Designing a minibinder for a bacterial Lcl C-terminal domain-containing protein

The site on this bacterial Lcl C-terminal domain-containing protein poses a problem of mixed chemistry. Its loops and helices place tryptophan, leucine and phenylalanine among both acidic and basic side chains, so a binder has to cover a greasy surface while accommodating the charges around it.

Target sequence: MKKIMLLCMGLFLTACAPNHSFVFLDQTAVDQGTGLVWSKNANLPGKPLLWKADDNVYSFVQKLNSDNYAGYADWRVPTKDEMAELIAYAKSLGYDKNKLETWPFQKLRQLGFIDVRDYDYWTSTRRSPEELWVADLASGQILPKSEAKPYYLWPVRGGNRSK

Starting binder, 74 residues: MKLEEIVEIINSFSPEQLREYAEKYGLDLDEPDDSFDDILEALVEEAGFSDEELDLTEEQRRFLFYNFRDKIEQ

Every gain, loss or tie described here is a computational estimate, and the structures too are computed rather than measured.

In the starting model, most contacts come from binder helix 4, through E59, R62, F63, Y66 and N67. Helix 1 rests L3 and V7 against target L100 and N98, and binder loop residue E31 reaches target Y119. Each candidate is made from, and compared with, the working design, meaning the best one so far. All edits are to the binder.

1. E4K/E31K ranks far worse than the start. Binder E4, in helix 1, sits near the like-charged target E101, so lysine there looks reasonable on charge alone. The loop edit, however, removes a glutamate that hydrogen-bonds to target Y119, and a charged lysine cannot accept such a bond. The candidate has no reliably modelled binding position, so neither edit can be singled out.

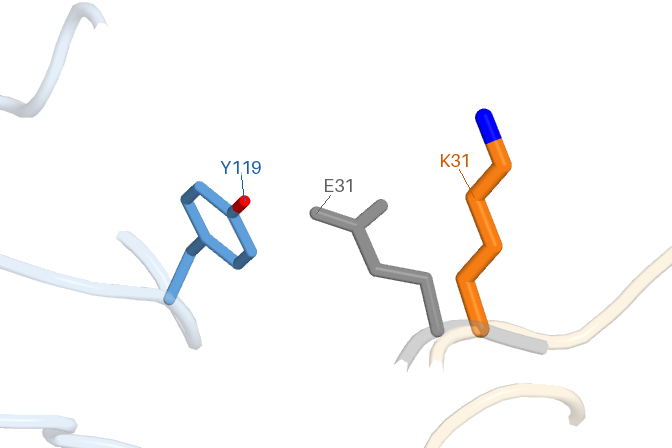
E31K is shown with target Y119, with the old side chain gray, the new one orange and the target blue, as in all the close-ups. Each close-up shows one of several predicted models, with close polar atoms joined by dashes; the text counts only contacts that most of the models share.

2. With E31A/R62Y, predicted affinity falls sharply. In the working design, R62 on helix 4 forms a salt bridge with target D118, hydrogen-bonds to its backbone and lies against target Y119. Tyrosine cannot supply that positive charge, and alanine at 31 gives up the loop's hydrogen bond to Y119. Both edits take partners from the same patch, which may be why no convincing complex emerges.

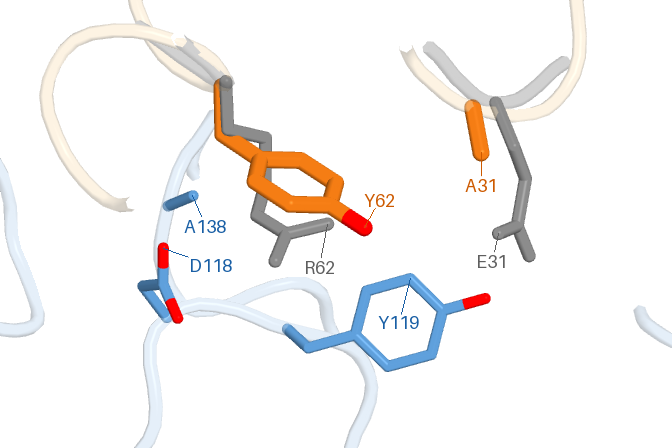
R62Y/E31A is overlaid on the earlier design's pose, with target D118, Y119 and A138.

3. E58D/N67R is expected to be a stronger binder and becomes the working design. Both positions lie in helix 4, but 58 makes no lasting target contact before or after. Arginine at 67 keeps the asparagine's hydrogen bond to the backbone of target K97, lies along that lysine and adds a hydrogen bond to target N98. Binder D70 also gains a salt bridge to K97, which may offset having two positive side chains so close. The contacts suggest that arginine's longer reach is responsible, although the edits are not tested separately.

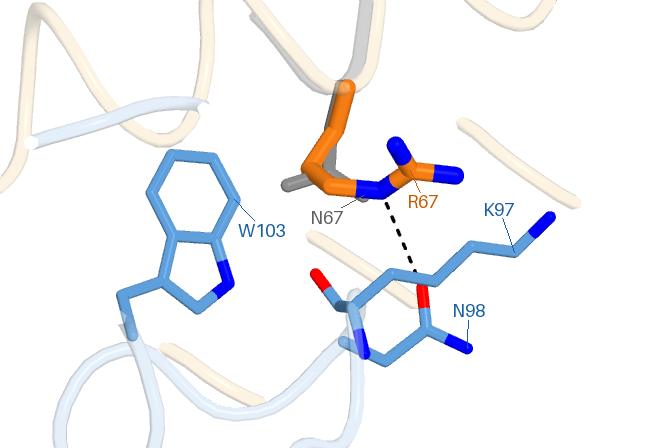
N67R is shown with target K97, N98 and W103.

4. E31Y/F63Y is predicted to impair binding severely. Loop residue E31 no longer has a steady partner in the working design, whereas F63, in helix 4, nestles among target N98, K99, L100 and W103. Tyrosine adds a hydroxyl that needs both room and a hydrogen-bond partner, and this niche may offer neither. That remains an inference, since the candidate cannot be placed on the target with confidence.

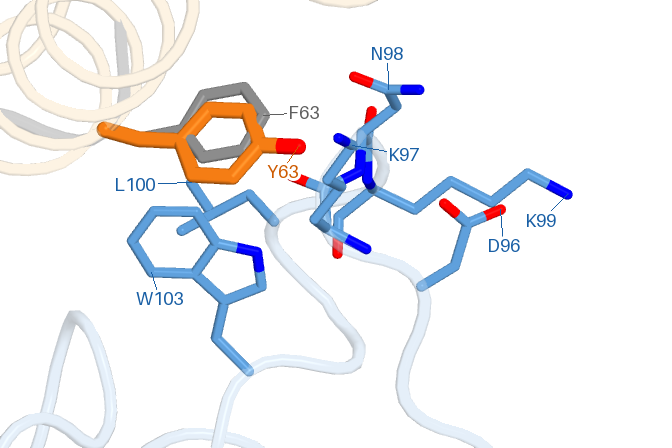
F63Y is overlaid on the earlier design's pose, with target D96 through L100 and W103.

5. Y66M/D70Q ranks about the same, and the working design is kept. On helix 4, methionine covers the same target residues as tyrosine, W103, A138 and S139, but loses the hydrogen bond to target D136. Glutamine at 70 trades the salt bridge with target K97 for glancing contact with W103 and S139, while binder R62 settles against target D118. An aromatic ring at 66 and an acid at 70 thus appear dispensable in this combination, though gains and losses could be cancelling.

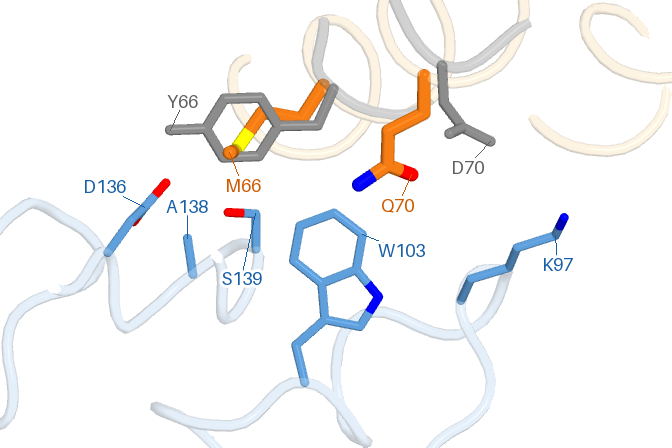
Y66M/D70Q is shown with target K97, W103, D136, A138 and S139.

6. Predicted affinity is far lower for N11H/E59V. Binder N11, in helix 1, only grazes target N98. E59, in helix 4, lies against target F105 and D118 and forms a salt bridge with target R109. Valine removes a like-charge pairing with D118, but it is short, uncharged and less suited to a helix. Losing the R109 pairing is a plausible cause, with no dependable model of the new complex to confirm it.

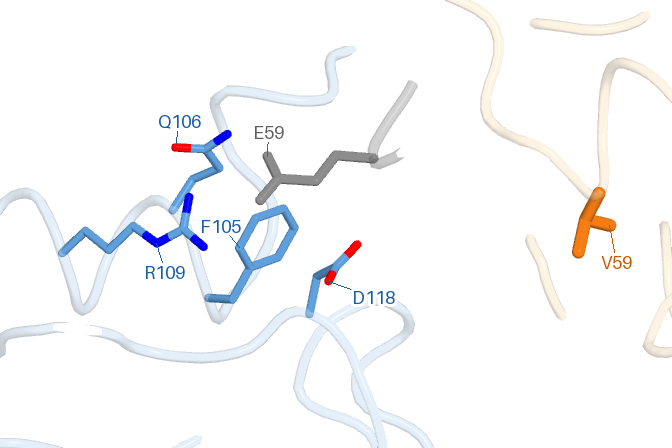
E59V is overlaid on the earlier design's pose, with target F105, Q106, R109 and D118.

7. E59K/Y66L is expected to be a much weaker binder. Lysine at 59 might suit target D118, but it would face target R109 with a like charge where there was a salt bridge. Leucine at 66 stays hydrophobic for target W103 and A138 but cannot hydrogen-bond to target D136. The new contacts are unresolved. Since candidate 5 tolerates losing that hydrogen bond, the charge reversal is the likelier problem, though leucine's branched shape could also matter.

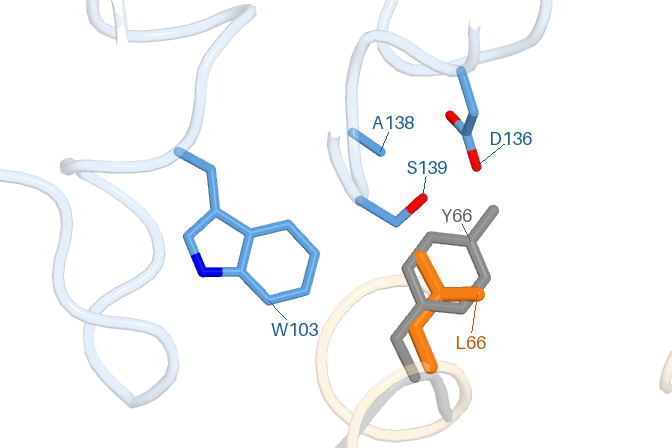
Y66L is overlaid on the earlier design's pose, with target W103, D136, A138 and S139.

8. Y66H/R67N ranks worse. The smaller, more polar histidine still touches target W103 but loses A138, S139 and the hydrogen bond to D136. Asparagine at 67 only brushes target K97, N98 and W103, without arginine's hydrogen bonds, and the salt bridge from binder D70 to K97 disappears. Contact thins at both positions, so both edits may contribute.

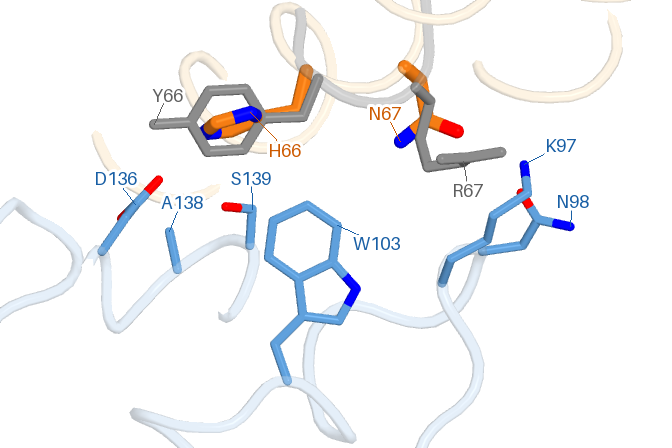
Y66H/R67N is shown with target K97, N98, W103, D136, A138 and S139.

9. For E31K/F63V, predicted affinity falls steeply. E31 has no steady target contact to lose, which directs suspicion to position 63. Valine is hydrophobic, but probably too small to span the surface that phenylalanine covers, from target N98 and K99 to L100 and W103. No trustworthy bound arrangement is found, and an effect of reversing the loop's charge at 31 cannot be excluded.

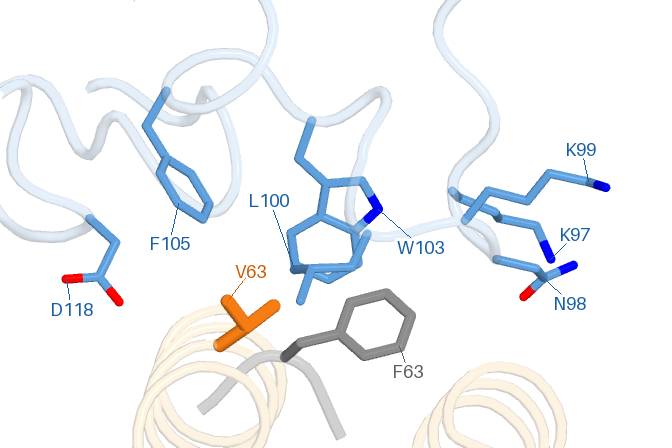
F63V is shown with target K97 through L100, W103, F105 and D118.

10. E31H/R62M ranks far worse. Neither glutamate nor histidine at 31 holds a target contact, so the visible change is at 62, where the salt bridge to target D118 gives way to a faint touch. Methionine has much of arginine's length and flexibility but none of its charge. This suggests that the charged tip is what matters opposite D118.

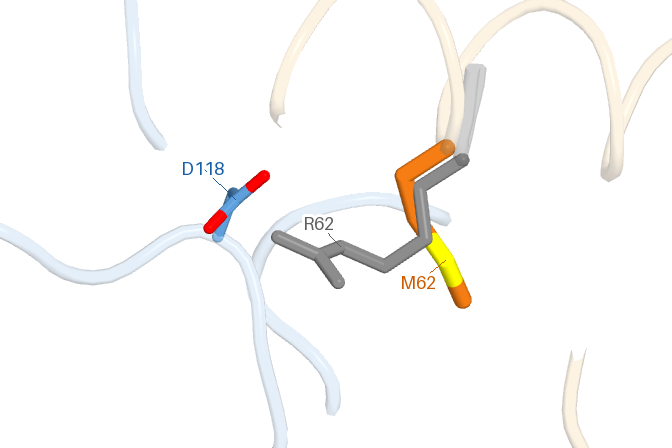
R62M is shown with target D118.

11. Y66R/D70E is predicted to improve binding, and both edits join the working design. Arginine at 66 still lies against target W103 and A138, but it replaces tyrosine's hydrogen bond to target D136 with a salt bridge and adds a hydrogen bond to the backbone of target D118. Its long stem and charged tip seem well matched to a hydrophobic surface bordered by acids. Glutamate at 70 keeps the salt bridge to target K97, while binder E4 again comes near the like-charged target E101. The new bonds point toward R66, though E70 may share the credit.

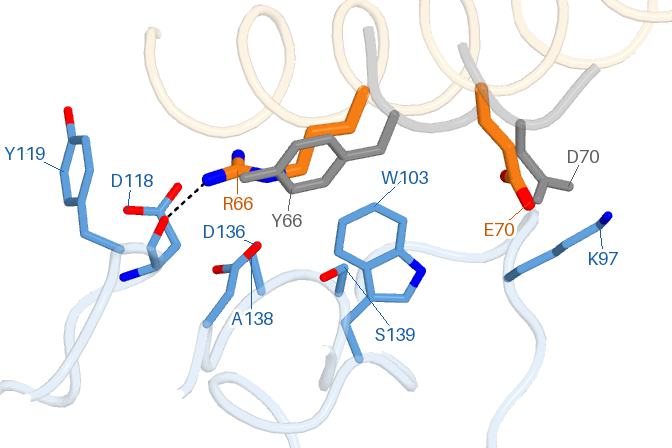
Y66R/D70E is shown with target K97, W103, D118, Y119, D136, A138 and S139.

12. F63L/R66G has a much lower predicted affinity. Both original side chains touch target W103. Leucine lacks phenylalanine's broad, flat face, and glycine has no side chain to reach target A138, D118 or D136. Glycine also tends to destabilize helices. Any of these changes could matter, and the modelled complex is too uncertain to distinguish them.

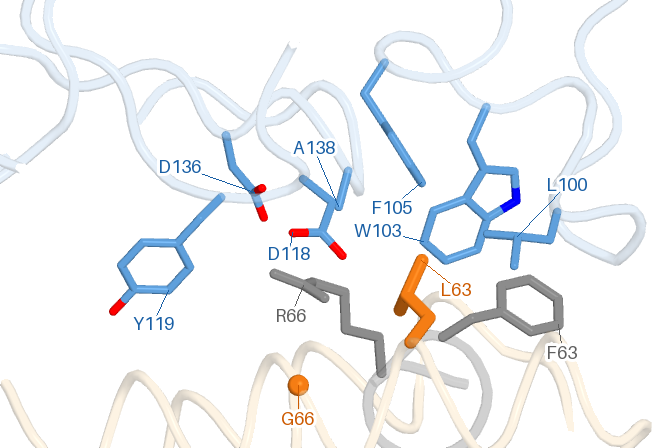
F63L/R66G is shown with target L100, W103, F105, D118, Y119, D136 and A138.

13. R66G/R67N is expected to be a far weaker binder. In the working design, these neighboring arginines flank target W103, with R66 bonding to target D118 and D136 and R67 to target K97 and N98. Without them, the candidate finds no well-defined place on the target. Removing one side chain and shortening the next probably leaves this turn of helix 4 with little to hold it there.

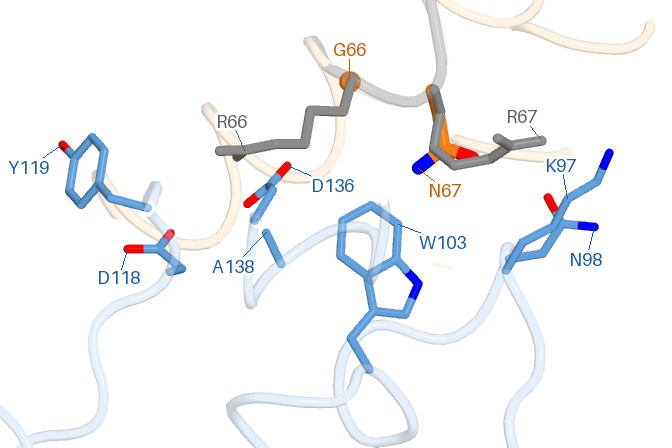
R66G/R67N is overlaid on the earlier design's pose, with target K97, N98, W103, D118, Y119, D136 and A138.

14. E59R/E70K is predicted to impair binding greatly. The two glutamates lie at opposite ends of the contact stretch of helix 4, paired with target R109 and K97 respectively. Reversing both would turn attraction into repulsion at each end. This is a natural explanation, although no credible complex is available to show where the new side chains go.

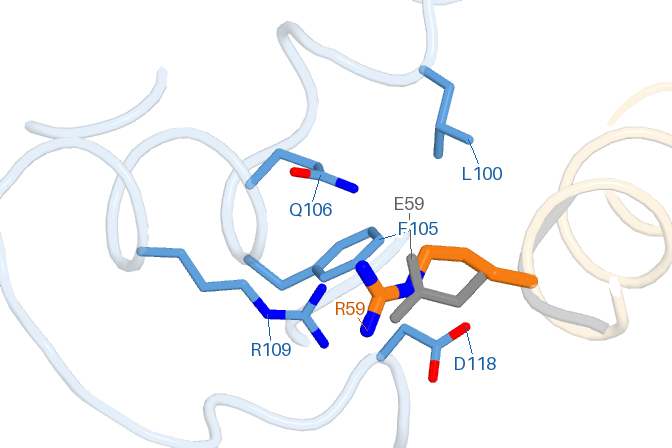
E59R is overlaid on the earlier design's pose, with target L100, F105, Q106, R109 and D118.

15. Predicted affinity is lower with Q60E/R67N. Position 60, in helix 4, only skims target L100 as either residue. At 67, arginine's hydrogen bonds and close packing give way to light contact with target K97, N98 and W103, and binder E70 loses its salt bridge to K97. Candidate 8 shows the same linked loss, suggesting that R67 helps hold the target lysine within reach of position 70. A cost from the added charge at 60 remains possible.

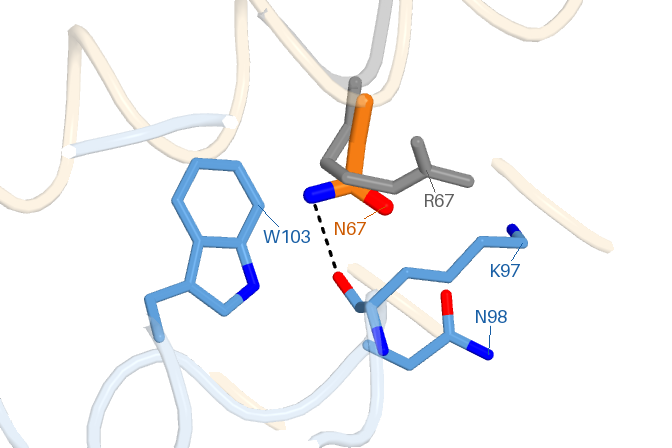
R67N is shown with target K97, N98 and W103.

16. E4Q/F63Y ranks much worse. Glutamine at 4 removes a negative charge near target E101, which in principle should be harmless or helpful. Tyrosine again brings a hydroxyl to the ring seated among target N98, K99, L100 and W103, and again the binder's placement is unreliable. With a different accompanying edit than in candidate 4, this strengthens the inference that the niche disfavors tyrosine.

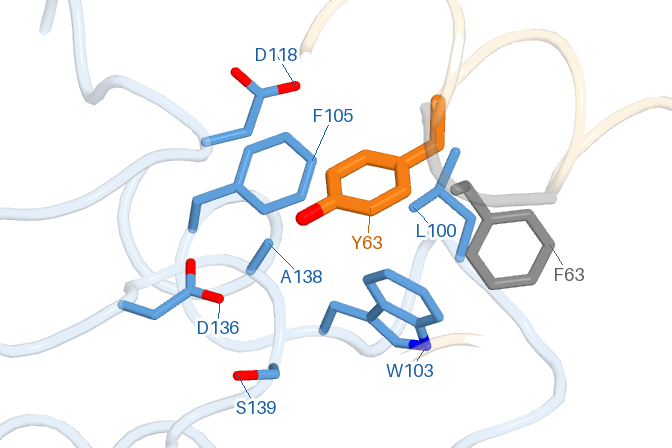
F63Y is shown with target L100, W103, F105, D118, D136, A138 and S139.

17. With E59R/R62E, predicted affinity falls a long way. In the working design, E59 pairs with target R109 and hydrogen-bonds to target Q106, while R62 pairs with target D118 and hydrogen-bonds to target Y119. The swap preserves the binder's net charge but would set each residue against a former partner of the same sign. No clear binding mode results, consistent with the site depending on where each charge sits.

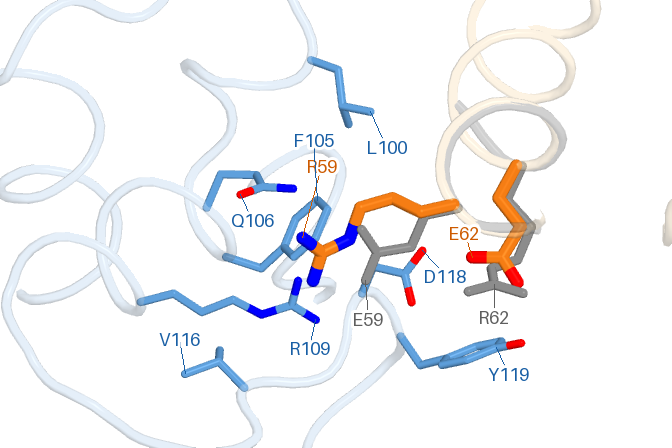
E59R/R62E is overlaid on the earlier design's pose, with target L100, F105, Q106, R109, V116, D118 and Y119.

The best design overall is candidate 11, which carries E58D/Y66R/N67R/D70E relative to the start. It ranks far better than the starting binder, and its interface is predicted with confidence.

Final sequence: MKLEEIVEIINSFSPEQLREYAEKYGLDLDEPDDSFDDILEALVEEAGFSDEELDLTDEQRRFLFRRFREKIEQ

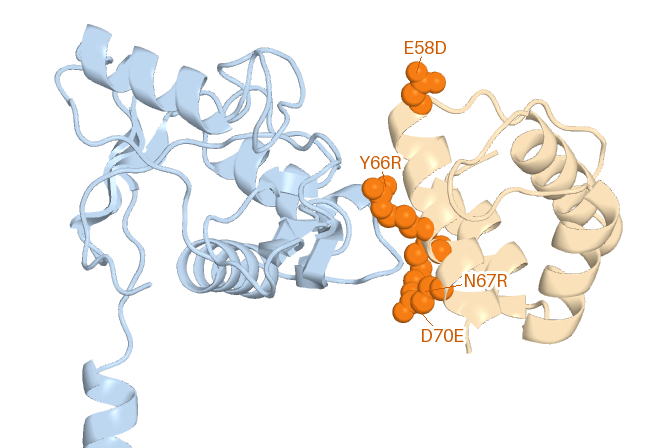
The whole final complex is shown with the target pale blue, the binder pale orange and the side chains that differ from the start as orange spheres.

The predictions favor a binder whose helix 4 presents a hydrophobic center surrounded by matched charges. Because the edits come in pairs, the preferences at single positions are inferred. At the center, phenylalanine at 63 fits against target N98, K99, L100 and W103. Glutamate at 59 meets target R109 and Q106, and arginine at 62 meets target D118 and Y119. Position 66 favors a long side chain that covers target W103 and A138: tyrosine and methionine both serve, and arginine adds a salt bridge to target D136. Arginine at 67 engages target K97 and N98 and appears to support a salt bridge from an acid at 70, though that bridge can be lost without a predicted penalty in one combination. Helix 1 completes the edge, with L3 against target L100, and V7 and N11 against target N98.

The predictions argue against tyrosine or smaller aliphatic residues at 63, removing or reversing the charges at 59 and 62, glycine at 66, and shortening 67 to asparagine. Histidine or leucine at 66, lysine at 70 and all the tested edits at 31 also appear only in candidates that rank worse, but their own effects cannot be separated from those of the accompanying edits.